Substitutions in a nanobody against an L7Ae family protein

Target sequence: MSVEDLKKIINENIIIGTDRVIKGLKNNKIKKVFLASNCKKQTKEDILHYAKLGKIQVVELNIPNEEVGIVCKKPFSISVIGY

Starting nanobody (VHH) sequence: QVQLVETGGGLVQPGGSLRLSCTASGFTSNRYYSNWVRQAPGKGLEWLSGISERYGYTYYADSVKGRFTISRDNAKNTLYLQMNSLQPDDTAVYFCAKHPVNKEYSQNILALMDYWGQGTQVTVSS

The target is a ribosomal L7Ae/L30e/S12e/Gadd45 family protein from the DPANN group. All structures and outcomes here are computed, and none is measured. Numbering is sequential along each chain, with no antibody scheme, and residues belong to the nanobody unless marked as the target's.

The site centres on a target loop running from Lys73 to Ser77, which presents the nonpolar Pro75 and Phe76. Nearby, a target helix carries Glu66, Glu67 and Ile70. The nanobody meets the loop with all three CDRs and framework Trp47, lays CDR2 against the helix, and extends CDR3 toward target Ile16 through Arg20. Each design is made from, and compared with, the best so far, called the reference.

Tyr55 in CDR2 lies against target Glu66 and Ile70, and Tyr59 against target Lys73, Lys74 and Pro75. What do Y55F and Y59H do together?

Prediction: Computed binding is about the same, and the start remains the reference. Phe55 keeps both contacts, His59 loses target Lys73, and Arg54 gains a salt bridge to target Glu66. The effects may be small or may cancel.

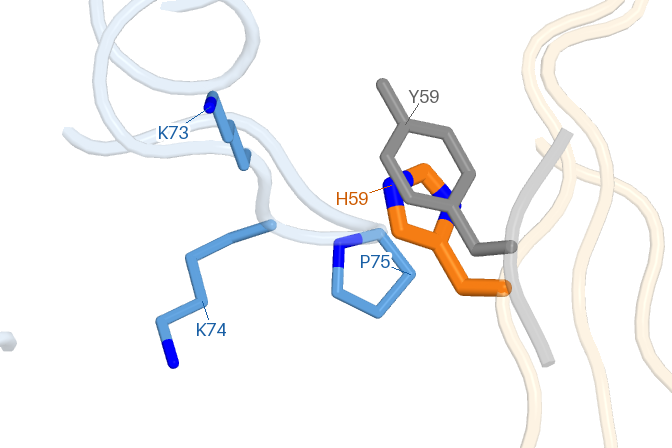
Y59H is shown with the old side chain in gray, the new one in orange, and target Lys73, Lys74 and Pro75 in blue. In every panel, a dashed line is a polar contact in that particular model; only those that persist from model to model count as bonds in the text.

Tyr33 in CDR1 rests on target Pro75 and Phe76. What follows from Y33A?

Prediction: The substitution is predicted to impair binding and is dropped. Ala33 only grazes target Pro75, and Trp47, Tyr55 and Tyr57 each lose packing. A methyl group probably leaves empty the space that the ring fills, unsettling its neighbours.

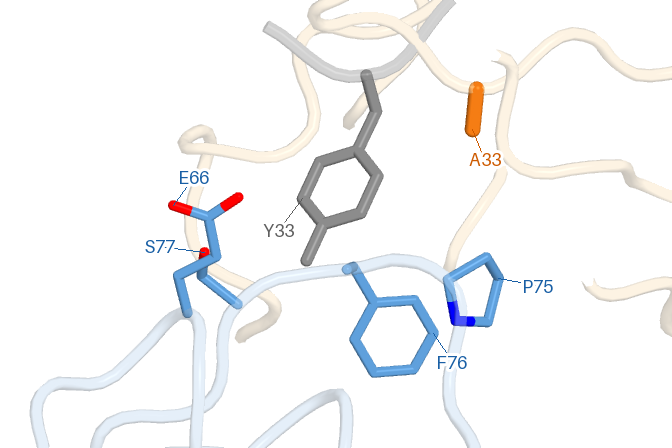
Y33A is shown with target Glu66, Pro75, Phe76 and Ser77.

Val101 in CDR3 contacts target Glu66, and its backbone hydrogen-bonds to target Ser77. How does V101N fare?

Prediction: Binding is expected to hold steady, so the reference stands. Asn101 keeps those contacts and adds a hydrogen bond to target Glu66, while Arg31 loses its salt bridge to that residue. One polar interaction may simply replace another.

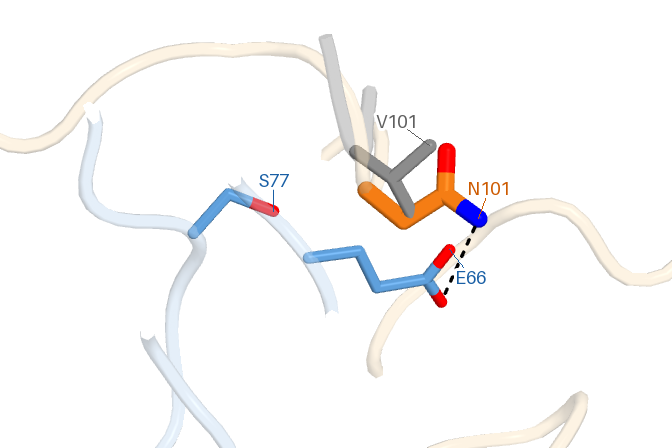
V101N is shown with target Glu66 and Ser77.

Arg54 in CDR2 only brushes target Glu66. Does R54Q, which removes its charge, make a difference?

Prediction: Modelled binding hardly moves, and arginine stays. Gln54 makes the same faint contact, and Tyr105 picks up target Gly17. In this design, the charge seems to contribute little.

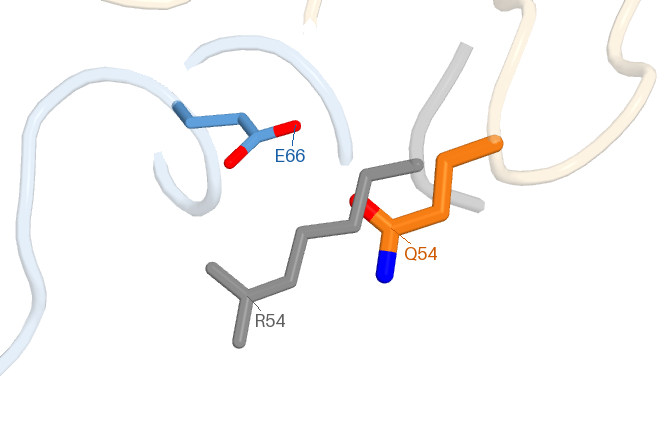
R54Q is shown with target Glu66.

Tyr55 lays its ring on the target helix at Glu66 and Ile70. What happens with Y55R?

Prediction: This design is predicted to improve binding and becomes the reference. Arg55 trades that packing for a salt bridge with target Glu67, and a positive charge beside an acidic patch is the likely benefit. In CDR3, Glu104 gains a hydrogen bond to the backbone of target Lys40, while Tyr105 meets target Gly17 and pairs backbones with target Thr18.

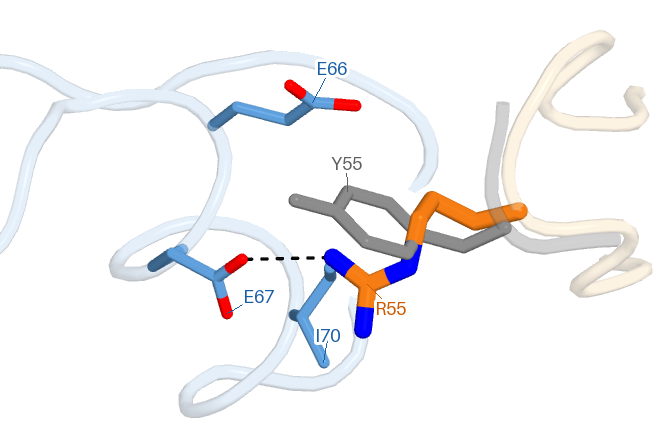
Y55R is shown with target Glu66, Glu67 and Ile70.

Y33Q puts a flexible amide where the ring of Tyr33 covers target Pro75 and Phe76. How does the complex respond?

Prediction: The substitution is expected to impair binding severely and is not kept. No reliable binding arrangement emerges, so the contacts of Gln33 cannot be read. A polar amide is plausibly a poor partner for these nonpolar rings.

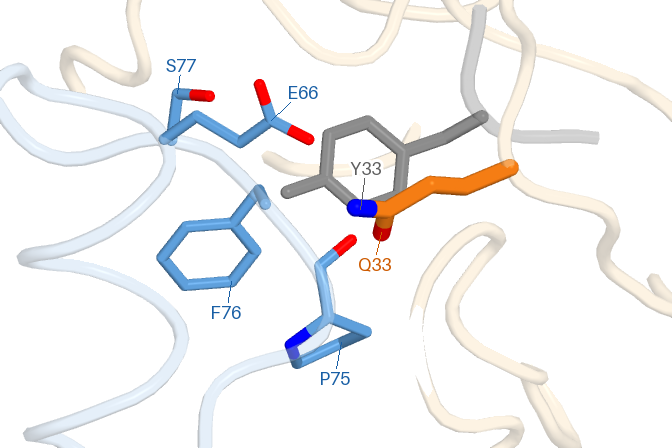
Y33Q is shown with target Glu66, Pro75, Phe76 and Ser77.

In CDR3, His99 hydrogen-bonds to the backbone of target Pro75, while Lys103 scarcely reaches target Ser77. What comes of H99I with K103Y?

Prediction: Together they are predicted to impair binding greatly, and neither is retained. Ile99 has no stable contact and Tyr103 stays peripheral, although Tyr33 gains a hydrogen bond to target Ser77 and Arg54 a salt bridge to target Glu67. Isoleucine cannot replace the histidine's hydrogen bond, which may explain the loss, but neither substitution is tested alone.

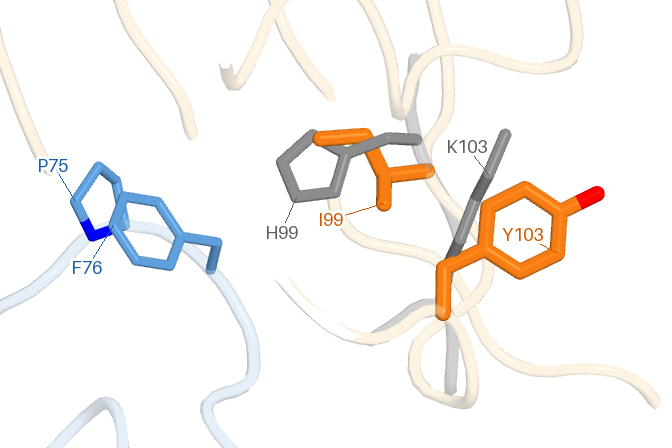
H99I and K103Y are shown with target Pro75 and Phe76.

Ser52 in CDR2 makes no lasting contact with the target. What does S52L do?

Prediction: Leucine is predicted to improve binding, and it joins Arg55 in the reference. Leu52 settles against target Ile70, probably filling unused space with a well-matched nonpolar surface. The gain comes despite a lost backbone hydrogen bond between Tyr105 and target Ser77.

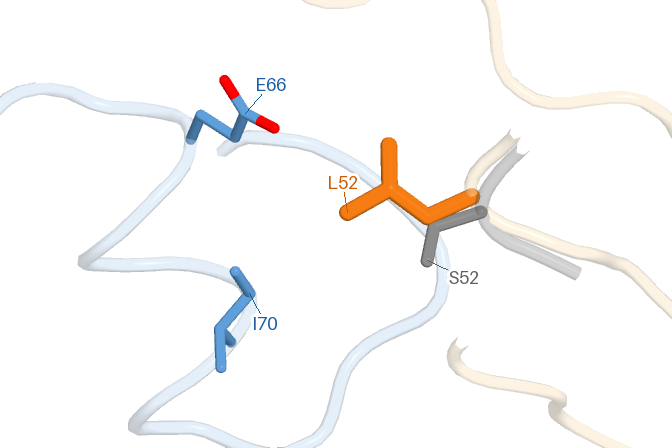
S52L is shown with target Glu66 and Ile70.

Tyr59 stretches along target Lys73, Lys74 and Pro75. How does Y59H fare alone in this reference?

Prediction: Here it impairs modelled binding, so tyrosine stays. His59 hydrogen-bonds to the backbone of target Lys73 and Lys74 but no longer packs against the former. His99 also loses its bond to target Pro75, and Ser106 its packing with target Asp19. The new bonds may not repay these losses, though the neutral result alongside Y55F suggests that the cost depends on context.

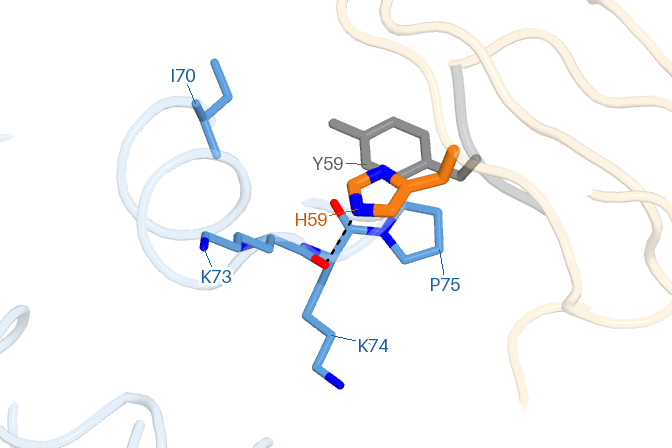
Y59H is shown with target Ile70, Lys73, Lys74 and Pro75.

Tyr57 in CDR2 leans on target Ile70. What is the effect of Y57I?

Prediction: Binding is predicted to stay much the same, and the reference is unchanged. Ile57 meets the same residue, which suggests that either an aromatic or an aliphatic surface serves here.

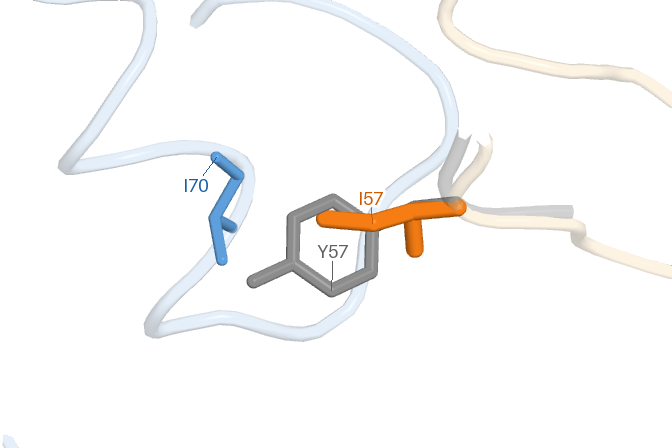
Y57I is shown with target Ile70.

Lys103 makes only glancing contact with target Ser77. What if K103S shortens it and removes its charge?

Prediction: No real change in binding is expected, and lysine remains. Ser103 just brushes target Asn65 and Ser77, while Glu104 gains packing with target Thr43 and loses a hydrogen bond to target Ser79. The lysine appears to do little at the interface.

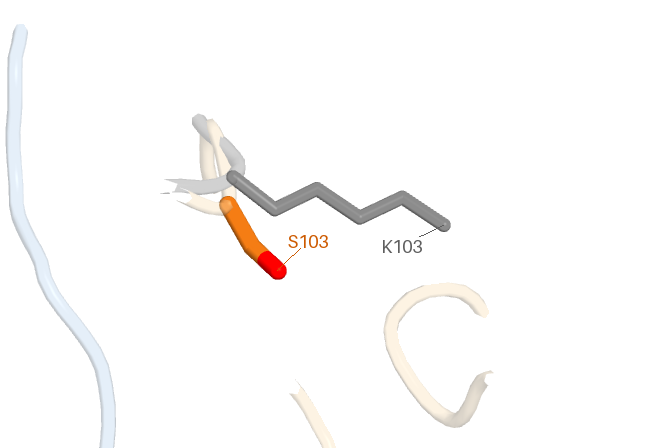
K103S is shown with no target residue near enough to draw.

Y33W swaps the ring that Tyr33 sets on target Pro75 and Phe76 for a larger indole. Which way does this go?

Prediction: Tryptophan is predicted to impair binding sharply and is set aside. Trp33 still contacts both residues, but Leu52 comes away from target Ile70. Taken with alanine and glutamine, this suggests a space suited to the size and shape of tyrosine.

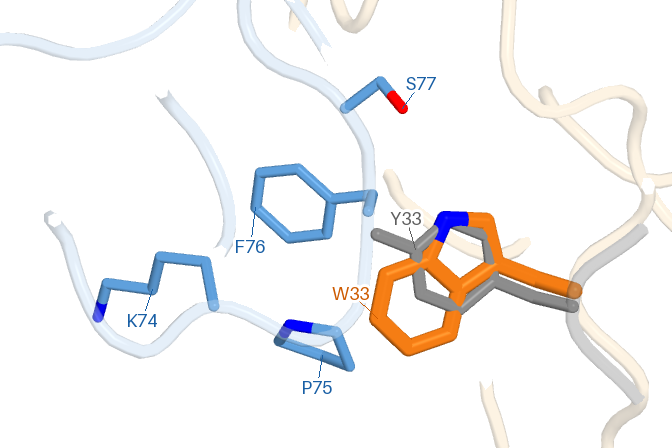
Y33W is shown with target Lys74, Pro75, Phe76 and Ser77.

In CDR3, Asn102 lightly touches target Lys40 and Asn65, while Gln107 lies against target Arg20 and hydrogen-bonds to it through its own backbone. What do N102D and Q107G bring?

Prediction: The pair improves computed binding, and both enter the reference. Asp102 only grazes target Asn65, as Gly107 does target Arg20. Glu104 leaves target Lys40 and Thr43 to hydrogen-bond with the side chain and backbone of target Thr18, and Tyr33 gains a bond to the backbone of target Ser77. CDR3 seems to settle differently, though this design alone cannot divide the credit.

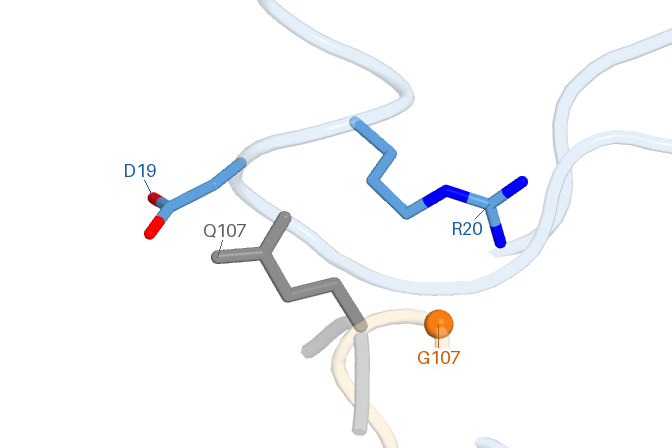
Q107G is shown with target Asp19 and Arg20.

Tyr59 still covers target Lys73 through Pro75, and Gly107 skims target Arg20. What results from Y59F with G107P?

Prediction: This combination is expected to impair binding heavily and is discarded. Phe59 keeps the same packing and Pro107 has no consistent contact, so the contacts explain little. Proline may restrict the loop, or the tyrosine hydroxyl may matter.

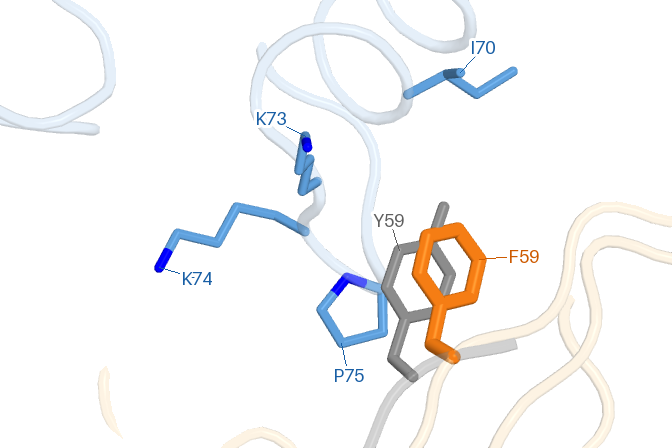
Y59F is shown with target Ile70, Lys73, Lys74 and Pro75.

Tyr33 now sits on target Pro75 and Phe76 and bonds to the backbone of target Ser77, while Leu52 contacts target Glu66 and Ile70. What about Y33K with L52H?

Prediction: Modelled binding is greatly impaired, and the reference holds. Lys33 hardly reaches the target loop, and His52 hydrogen-bonds to target Glu66 but leaves target Ile70. His99 loses its bond to target Pro75, and Glu104 shifts back toward target Lys40. Lost nonpolar packing is a likely cause, with each substitution's share unknown.

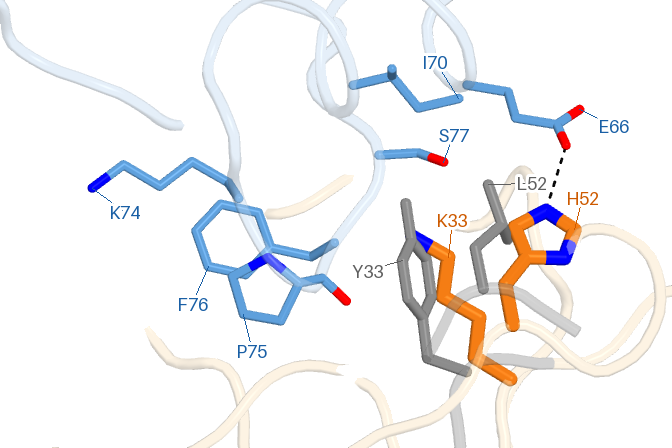
Y33K and L52H are shown with target Glu66, Ile70 and Lys74 through Ser77.

Gly107 is barely in contact with target Arg20. What happens when G107Q restores glutamine while Asp102 remains?

Prediction: The reversal is predicted to impair binding, so glycine stays. Gln107 regains its packing and backbone bond with target Arg20, and its neighbours add contacts. However, Tyr33 and Glu104 lose their bonds to the target backbone, and Leu52 leaves target Glu66. This isolates a benefit from glycine, whose flexibility may let the loop sit better.

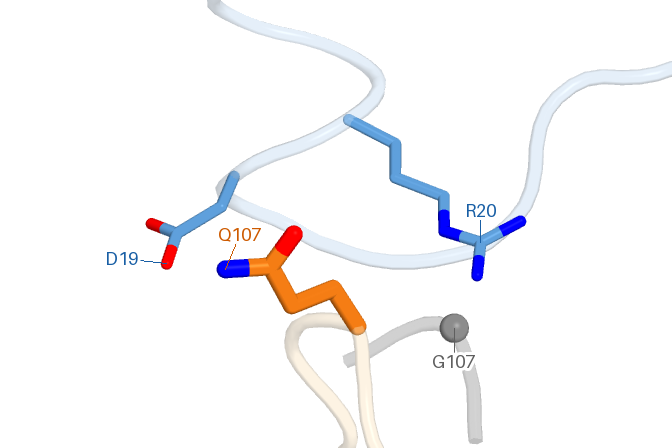
G107Q is shown with target Asp19 and Arg20.

G107E places a negative charge where glycine brushes the positive target Arg20. How does this design compare?

Prediction: Glutamate is expected to impair binding and is not adopted. Glu107 contacts target Arg20 much as glutamine does, but its charge lies near target Asp19. Tyr33 loses its bond to target Ser77, and Glu104 its bonds to target Thr18. Repulsion may contribute, though the glutamine result suggests that losing glycine is costly in itself.

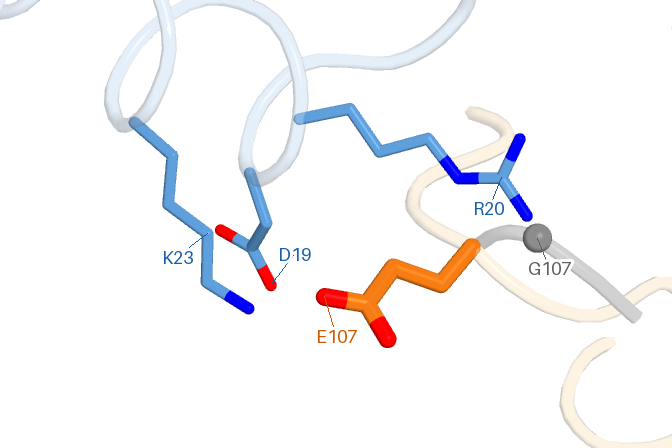
G107E is shown with target Asp19, Arg20 and Lys23.

Val101 contacts target Glu66 and Ser77, while Glu104 lies against target Gly17 and Thr18 and hydrogen-bonds to the latter. What do V101I and E104D do together?

Prediction: They impair predicted binding, and neither is carried forward. Ile101 keeps the valine's contacts, but Asp104 bonds to target Asn65 and Ser79 instead. Tyr105 and Ser106 gain hydrogen bonds, while Tyr33 loses its bond to target Ser77 and Leu52 and Arg55 lose some helix packing. Aspartate may be too short to reach target Thr18, although the bulkier isoleucine could also contribute.

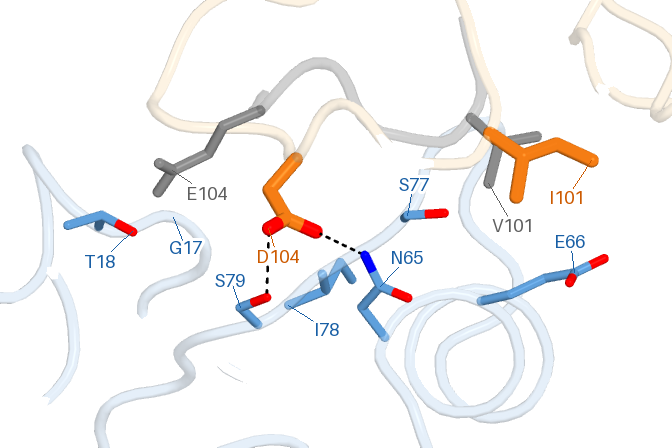
E104D and V101I are shown with target residues including Gly17, Thr18, Asn65, Glu66, Ser77 and Ser79.

The best design overall carries S52L, Y55R, N102D and Q107G. It is predicted to bind far better than the start, and its interface is modelled with confidence.

Final sequence: QVQLVETGGGLVQPGGSLRLSCTASGFTSNRYYSNWVRQAPGKGLEWLSGILERRGYTYYADSVKGRFTISRDNAKNTLYLQMNSLQPDDTAVYFCAKHPVDKEYSGNILALMDYWGQGTQVTVSS

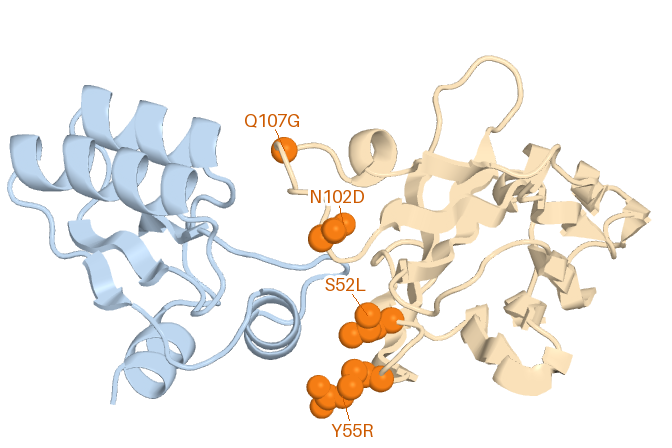
The whole final complex is shown with the target in pale blue, the nanobody in pale orange, and side chains that differ from the start as orange spheres.

What, then, does this target want from a binder? The predictions favor a close nonpolar cover over target Pro75 and Phe76, supplied by Tyr33, Trp47, Tyr59, Tyr105, Ile109 and Leu112. Tyrosine fares best among the residues tried at position 33, and it is the safest choice at 59. Hydrogen bonds from Tyr33, His99 and the backbone of Val101 tie this cover to the target loop.

Along the target helix, they favor a nonpolar leucine at nanobody position 52 against target Ile70 and a positive arginine at 55 beside target Glu67. Arg54 also pairs with target Glu66 in the final design, and position 57 accepts tyrosine or isoleucine. In CDR3, they favor glycine at 107 and, less certainly, a glutamate at 104 that reaches target Thr18.

The predictions argue against shrinking, enlarging or adding polarity to the side chain at nanobody position 33, and against glutamine or glutamate at 107. Replacing His99, making position 52 polar and putting proline at 107 also call for caution, though each is seen only alongside another substitution.